# Editing a minibinder against ribosomal protein bS6

The target is small ribosomal subunit protein bS6 from an unclassified Spirochaetota bacterium.

Target sequence: MKKYEMMVIYNTEERPLEETKTFVKDTFSSNNIKVIDEKDMGMRELAYLINKKKRGYYYLFNFEAEPASIKEMNAAFKLYKGIFKNLVLVQE

Starting binder sequence: SRREEELIALIELLAKYGVDVSKLEDAKDVSAYLYRKDGKPYLLVEDKNGKTLIEEEVSEDFWYELMAFLVASGLAKSVYNVKYAEQ

Here is the predicted structure of the unmutated complex.
């Protein structure tokens, strides 16, 4: 397993925040992703300085997973309308 | 262009948090990397030739703000490289 840091932007206009939180938690469980820490970053302007038309709800996760699980997680996130974007960084 | 707008936005964000951006005034094509060394967060900016323009430790709060900006703007997919992802 490797350690990862991930920023995720939720689309609360498309899905309620609590629904998206549940979807993300279930996706972690389904892919044997062990959450080490999470930080609620709150609502922020999407496209921070370029286009301020939309807002997103930001979360930061630190987690451990098999590298192959990242691919499956990303595929699931792309299909769920409650998530705008995510970015995964390898910590170690 | 979109790349120029993204670079301007990045420079403004760095300046807002006190990073010295004078070395970026003439840069037209840069790569930005986010990494941790000994648990401490760092920002690395290189020009197109791989020359380091900025490399410094940043605060945790700034690090998360920068990550949020890169994800929101879409710039992250254009500025992360294989080198950091291989660690």
């Amino acid at each position: 397993m490797k350690k990862y840091e991930m920023m995720v932007i939720y689309n609360t206009e498309e899905r309620p925040l609590e629904e998206t939180k549940t979807f993300v938690k279930d996706t972690f469980s389904s892919n044997n992703i062990k959450v080490i820490d999470e930080k609620d970053m709150g609502m922020r302007e999407l496209a921070y300085l370029i286009n301020k038309k939309k807002r997103g709800y930001y979360y930061l996760f630190n987690f451990e997973a098999e590298p192959a699980s990242i691919k499956e997680m990303n595929a699931a996130f792309k299909l769920y309308k409650g998530i705008f974007k995510n970015l995964v960084l390898v910590q170690e | 262009s979109r790349r120029e707008e993204e670079l301007i936005a990045l420079i403004e964000l760095l300046a807002k948090y006190g990073v010295d951006v004078s070395k970026l005034e003439d840069a037209k094509d840069v790569s930005a990397y986010l990494y941790r060394k000994d648990g401490k967060p760092y920002l690395l900016v290189e020009d197109k030739n791989g020359k380091t323009l900025i490399e410094e430790e940043v605060s945790e709060d700034f690090w998360y703000e920068l990550m949020a900006f890169l994800v929101a703007s879409g710039l992250a997919k254009s500025v992360y490289n294989v080198k950091y992802a291989e660690q």

All structures here are computed rather than measured, as is every verdict on whether an edit strengthens, weakens or preserves binding.

## Step 1: E5Q, A9Y and A72K

What are E5Q, A9Y and A72K together likely to do to binding? Likely diminish it. They remove a negative charge and add an aromatic ring in the binder's first helix, and put a positive charge in its second. Neither design has a reliable placement on the target, so contacts cannot explain the drop. The starting design remains the incumbent, the best so far.

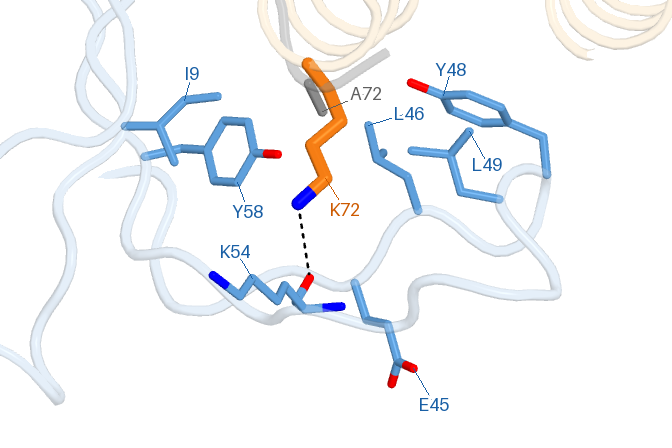
A72K, with the old side chain in gray, the new in orange and target residues, including Leu46, Tyr48 and Tyr58, in blue. In every panel, a dashed line is a polar contact in that particular model; the text follows the consensus of the predictions, so the two can differ.

## Step 2: S78Q

Does S78Q undermine the incumbent's predicted binding? No, it keeps pace. A binder loop gains a longer polar side chain, but the binding position stays uncertain. The edit is dropped.

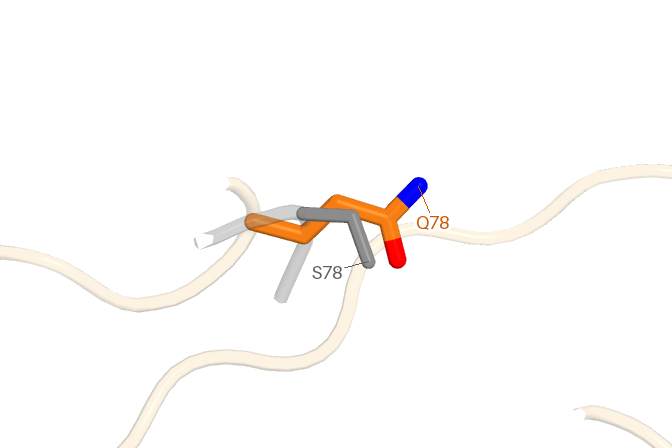
S78Q, with no target residue near enough to draw.

## Step 3: Y64H, M67F and F69S

True or false: Y64H, M67F and F69S weaken predicted binding. False; it barely shifts. The binder's second helix gains a phenyl ring at 67 and trades those at 64 and 69 for smaller, more polar groups. No dependable complex emerges, and none of the edits is kept.

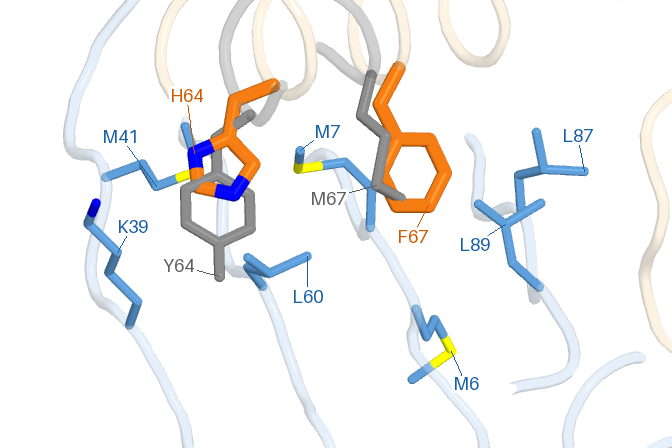
M67F and Y64H near target Met7, Leu60, Leu87 and Leu89.

## Step 4: R36A and A76L

Where does the variant with R36A and A76L land relative to the incumbent? Below it in predicted binding. The binder's first strand loses a positive charge and a loop gains hydrophobic bulk. With no trustworthy pose, the cause is unclear, and both edits are discarded.

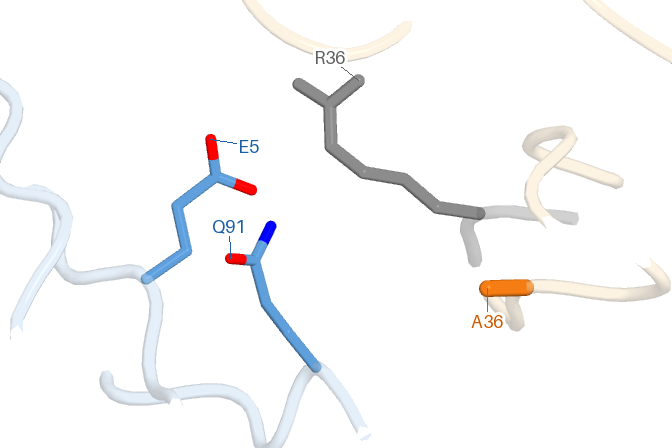
R36A near target Glu5 and Gln91.

## Step 5: S73T

Following S73T, how does the binder compare with the incumbent? It is predicted to bind comparably. Threonine keeps this loop residue's hydroxyl and adds a methyl group, leaving the pose unresolved. Ser73 stays.

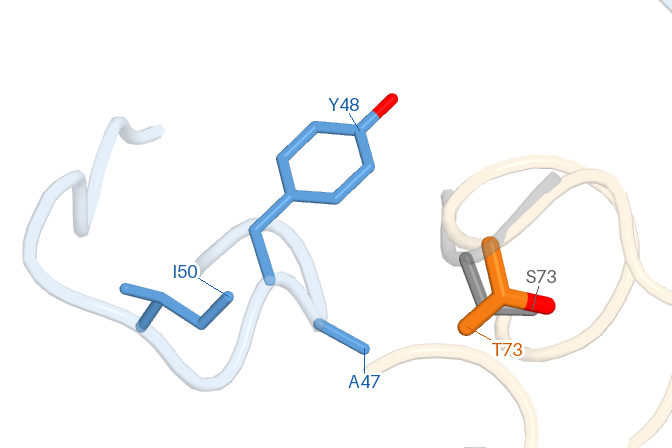
S73T near target Ala47, Tyr48 and Ile50.

## Step 6: E5S and F69V

What are E5S and F69V likely to do to binding? Likely nothing. Each shortens a side chain in one of the binder's helices, and the model still cannot place the binder with confidence. Neither carries forward.

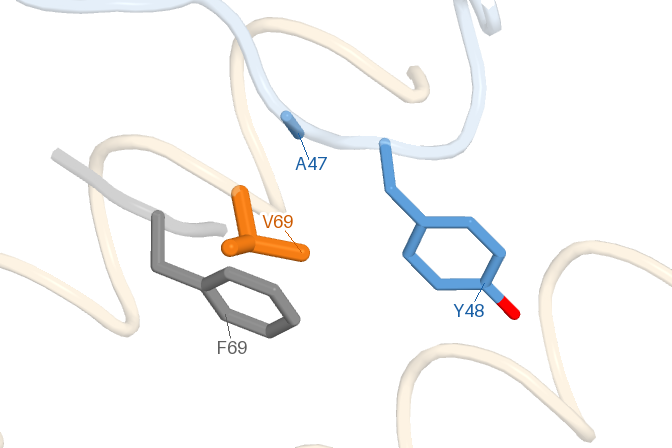
F69V near target Ala47 and Tyr48.

## Step 7: R36Y and F69Y

Do R36Y and F69Y undermine the incumbent's predicted binding? Yes, they do. As in step 4, a variant lacking the binder's Arg36 fares worse, but both include a second edit and neither has reliable contacts, so the arginine's role is unproven. The starting design stands.

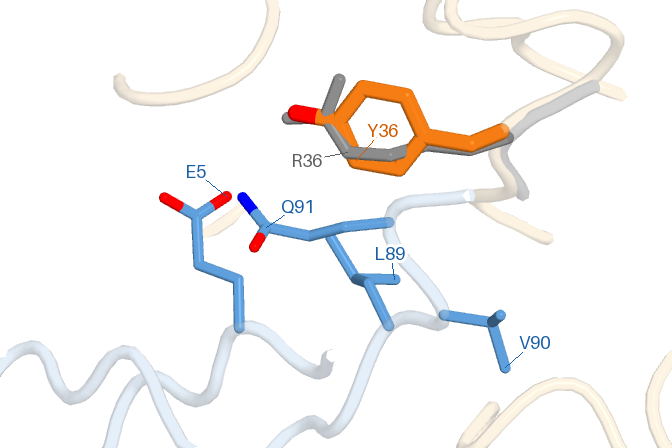
R36Y, with the old binder laid onto the new pose, near target Glu5, Leu89, Val90 and Gln91.

## Step 8: A68M

True or false: A68M makes the design a weaker binder. False; predicted binding hardly moves. There is now a credible pose, however, in which Met68, on the binder's second helix, lies against target Met7, Met41, Arg44 and Tyr58. A long, flexible, nonpolar side chain suits this largely hydrophobic patch, though it brings no clear gain alone and is not adopted here.

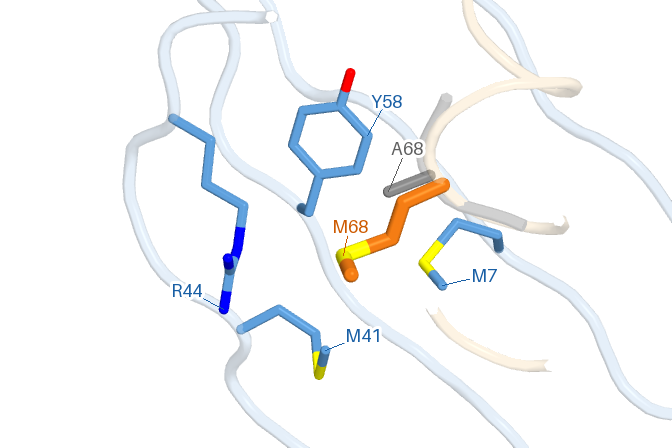
A68M beside target Met7, Met41, Arg44 and Tyr58.

## Step 9: M67F and A68M

Where does the variant with M67F and A68M land relative to the incumbent? Above it in predicted binding. Met68 occupies the same patch as in step 8, while neighboring Phe67 rests against target Glu5, Met6, Met7, Leu60, Leu87 and Leu89. A flat, rigid ring is well suited to covering this mostly nonpolar face of the target's sheet.

Since A68M alone gives no gain, Phe67 appears to make the difference. It brings no improvement amid the other edits of step 3, so it may need Met68 beside it. This variant becomes the incumbent.

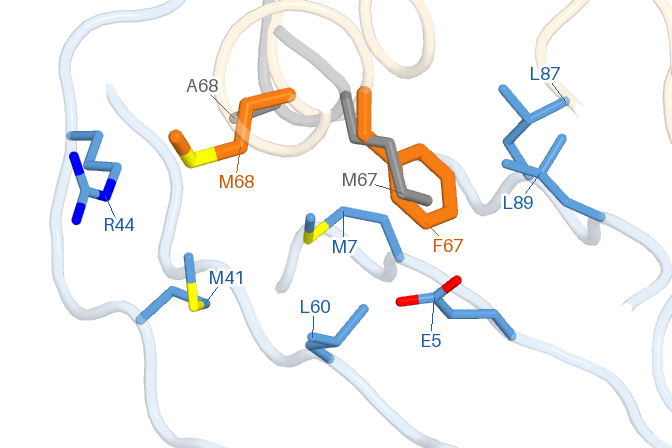
M67F and A68M among target Glu5, Met7, Met41, Arg44, Leu60, Leu87 and Leu89.

## Step 10: L34D and L70T

Following L34D and L70T, how does the binder compare with the incumbent? It is predicted to bind worse. Leu34, on the binder's first strand, sits against target Leu89, and Leu70, on its second helix, grazes target Leu87. Neither replacement holds a contact, and the binder shifts position. Charged or polar groups are probably poor partners for these leucines, though the edits' effects cannot be separated. Both are rejected.

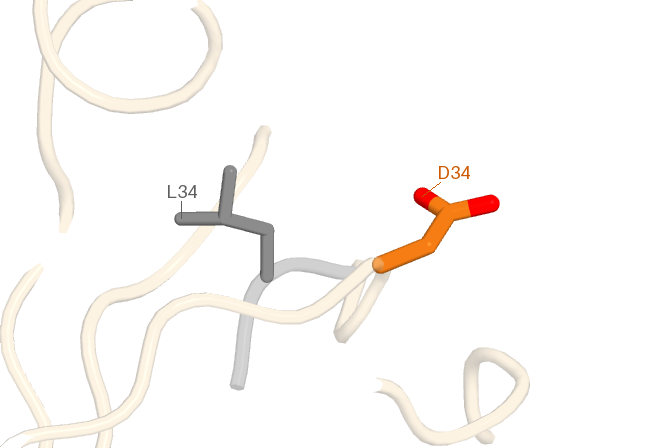
L34D, with the old binder laid onto the new pose and no target residue close enough to show.

## Step 11: F67Y and L70F

What are F67Y and L70F likely to do to binding? Likely very little. Tyr67 keeps much of the ring's packing and hydrogen-bonds to the target backbone at Glu5, Met7 and Leu87, but no longer packs against Met6 or Leu60. Phe70 only brushes target Leu87, as the leucine does.

Elsewhere, binder Tyr64 meets target Glu5. However, binder Arg36 loses its salt bridge to that glutamate, Leu34 leaves target Leu89, and Arg2 loses a hydrogen bond to the backbone of target Leu49. Gains and losses may cancel, and the incumbent stays.

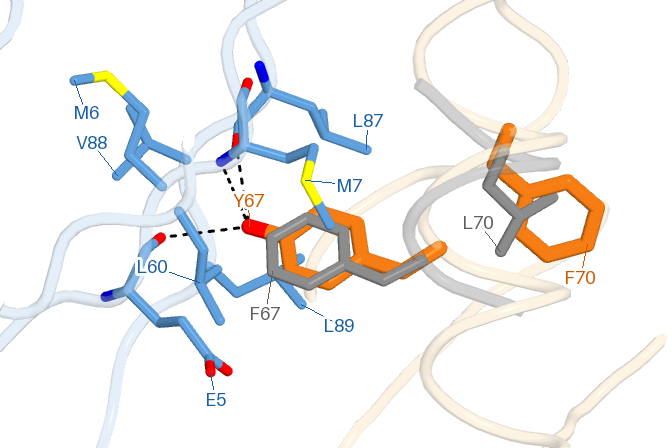
F67Y and L70F near target Glu5, Met7, Leu60, Leu87 and Leu89.

## Step 12: A85V

Does A85V undermine what the incumbent does well? No, it keeps pace in predicted binding. Neither side chain at this binder loop position steadily touches the target. A backbone hydrogen bond appears between binder Ala72 and target Lys85, without evident benefit, and the edit is set aside.

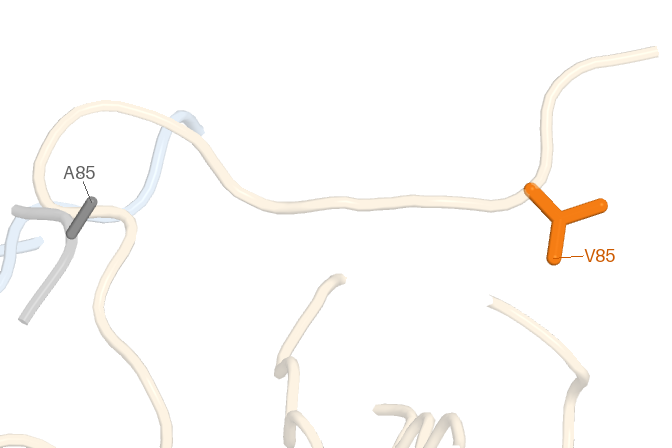
A85V, with the old binder laid onto the new pose and no target residue within drawing range.

## Step 13: W63Y, K77N and S78Q

True or false: W63Y, K77N and S78Q weaken binding. False; it is predicted to strengthen. On the binder's second helix, Trp63's packing against target Leu89 gives way to a hydrogen bond from Tyr63 to target Glu5, whose carboxylate is a natural partner for a hydroxyl. Binder Tyr64 also settles against that glutamate.

In the binder's loop, Asn77 skims target Leu87, where the lysine has no lasting contact. Gln78 only grazes target Val88, giving up the serine's hydrogen bond to its backbone. Binder Arg2 and Val79 also lose contact with target Leu49 and Val90, respectively. Tyr63 is a plausible source of the gain, but it is never tested alone. All three edits join the incumbent.

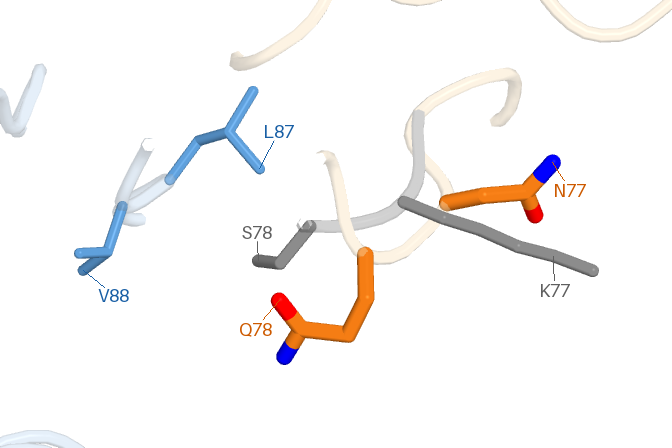
S78Q and K77N near target Leu87 and Val88.

## Step 14: V71A and Y80Q

Where does the variant with V71A and Y80Q land relative to the incumbent? Above it in predicted binding. Ala71, on the binder's second helix, retains the valine's contacts with target Met7, Ile9 and Leu87 while giving up Tyr58, Lys85 and Asn86.

In the binder's loop, Tyr80 has no stable contact, whereas Gln80 lies against target Leu87 and Leu89 and forms backbone-to-backbone hydrogen bonds with Val88 and Val90. The loop thus pairs with a target strand, much as strands pair in a sheet. Either smaller side chain might let the binder settle closer. Both edits carry forward.

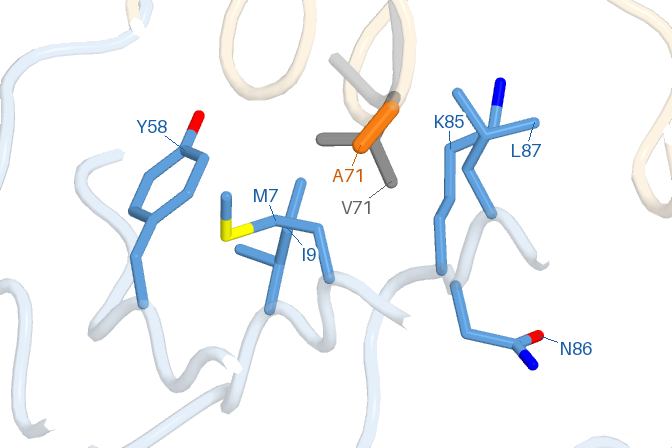
V71A beside target Met7, Ile9, Tyr58, Lys85, Asn86 and Leu87.

## Step 15: S73I

Following S73I, how does the binder compare with the incumbent? It is expected to bind worse. Binder Ser73 makes a backbone hydrogen bond with target Lys85, which Ile73 only just touches. The larger, hydrophobic side chain may disturb the loop geometry behind that bond. Threonine's neutral result in step 5 says little here, since that design has no settled pose. Ser73 is retained.

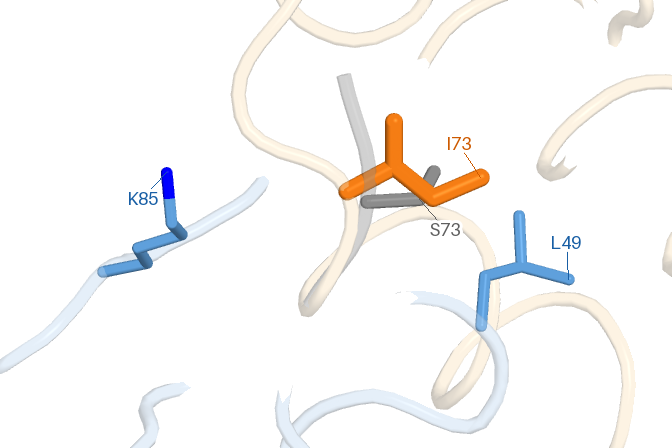
S73I near target Leu49 and Lys85.

## Step 16: A71R

What is A71R likely to do to binding? Likely diminish it sharply. Binder Ala71 nestles against target Met7, Ile9 and Leu87, whereas Arg71 keeps no regular contact and the binder adopts a different pose. This nonpolar spot accommodates valine or alanine but probably has neither room for arginine nor a partner for its charge. The edit is rejected.

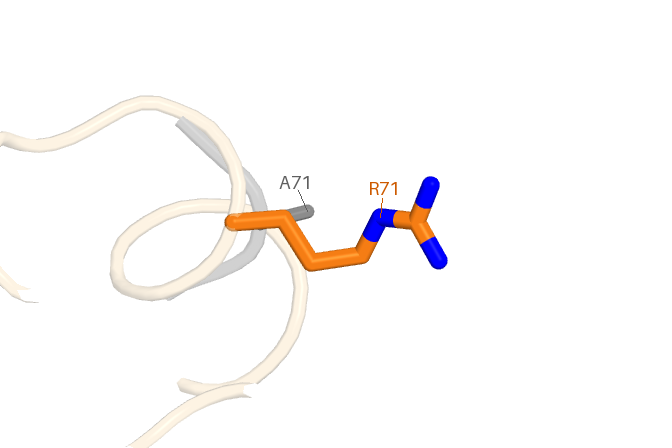
A71R, with the old binder laid onto the new pose and no target residue near enough to appear.

## Step 17: K37Y

Does K37Y undermine what the incumbent does well? No, it builds on it, improving predicted binding. Neither lysine nor tyrosine at this position on the binder's first strand makes sustained contact with the target, so contacts do not explain the gain. The edit is kept.

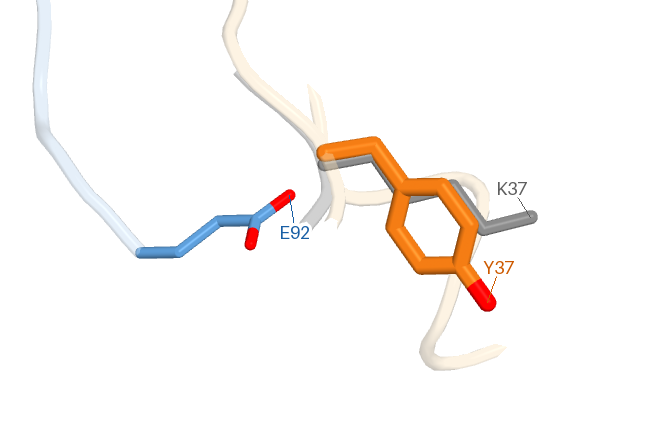
K37Y near target Glu92.

## The final design

The step 17 variant is the best overall, carrying K37Y, W63Y, M67F, A68M, V71A, K77N, S78Q and Y80Q. It is predicted to bind far better than the starting design, with a confidently modelled interface.

Final binder sequence: SRREEELIALIELLAKYGVDVSKLEDAKDVSAYLYRYDGKPYLLVEDKNGKTLIEEEVSEDFYYELFMFLAASGLANQVQNVKYAEQ

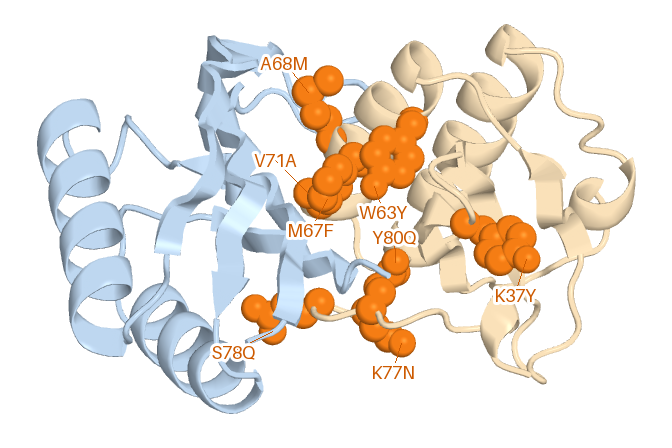
The whole final complex, with the target in pale blue, the binder in pale orange and side chains that differ from the start as orange spheres.

## What bS6 wants from a binder

The predictions favor a helix that covers the nonpolar face of the target's sheet. That means an aromatic ring at binder position 67, against target Met7, Leu60, Leu87 and Leu89, together with methionine at 68, reaching Met41, Arg44 and Tyr58. Position 71 suits a small nonpolar residue against target Met7, Ile9 and Leu87. Around this core, binder Leu34 meets target Leu89, Phe69 meets target Tyr48, and tyrosines at 63 and 64 hydrogen-bond to target Glu5.

They also favor a loop running along the target's strand. Binder Gln78 and Gln80 pair through their backbones with target Val88, and Gln80 with Val90 too. Gln78 also hydrogen-bonds to target Asn86, while small, polar Ser73 keeps its backbone bond with target Lys85. Tyrosine is preferred to lysine at binder position 37, for reasons unknown.

Above all, the predictions argue against a long, charged side chain at binder position 71. They also disfavor isoleucine at 73, and replacing the leucines at 34 and 70 together with charged or polar residues.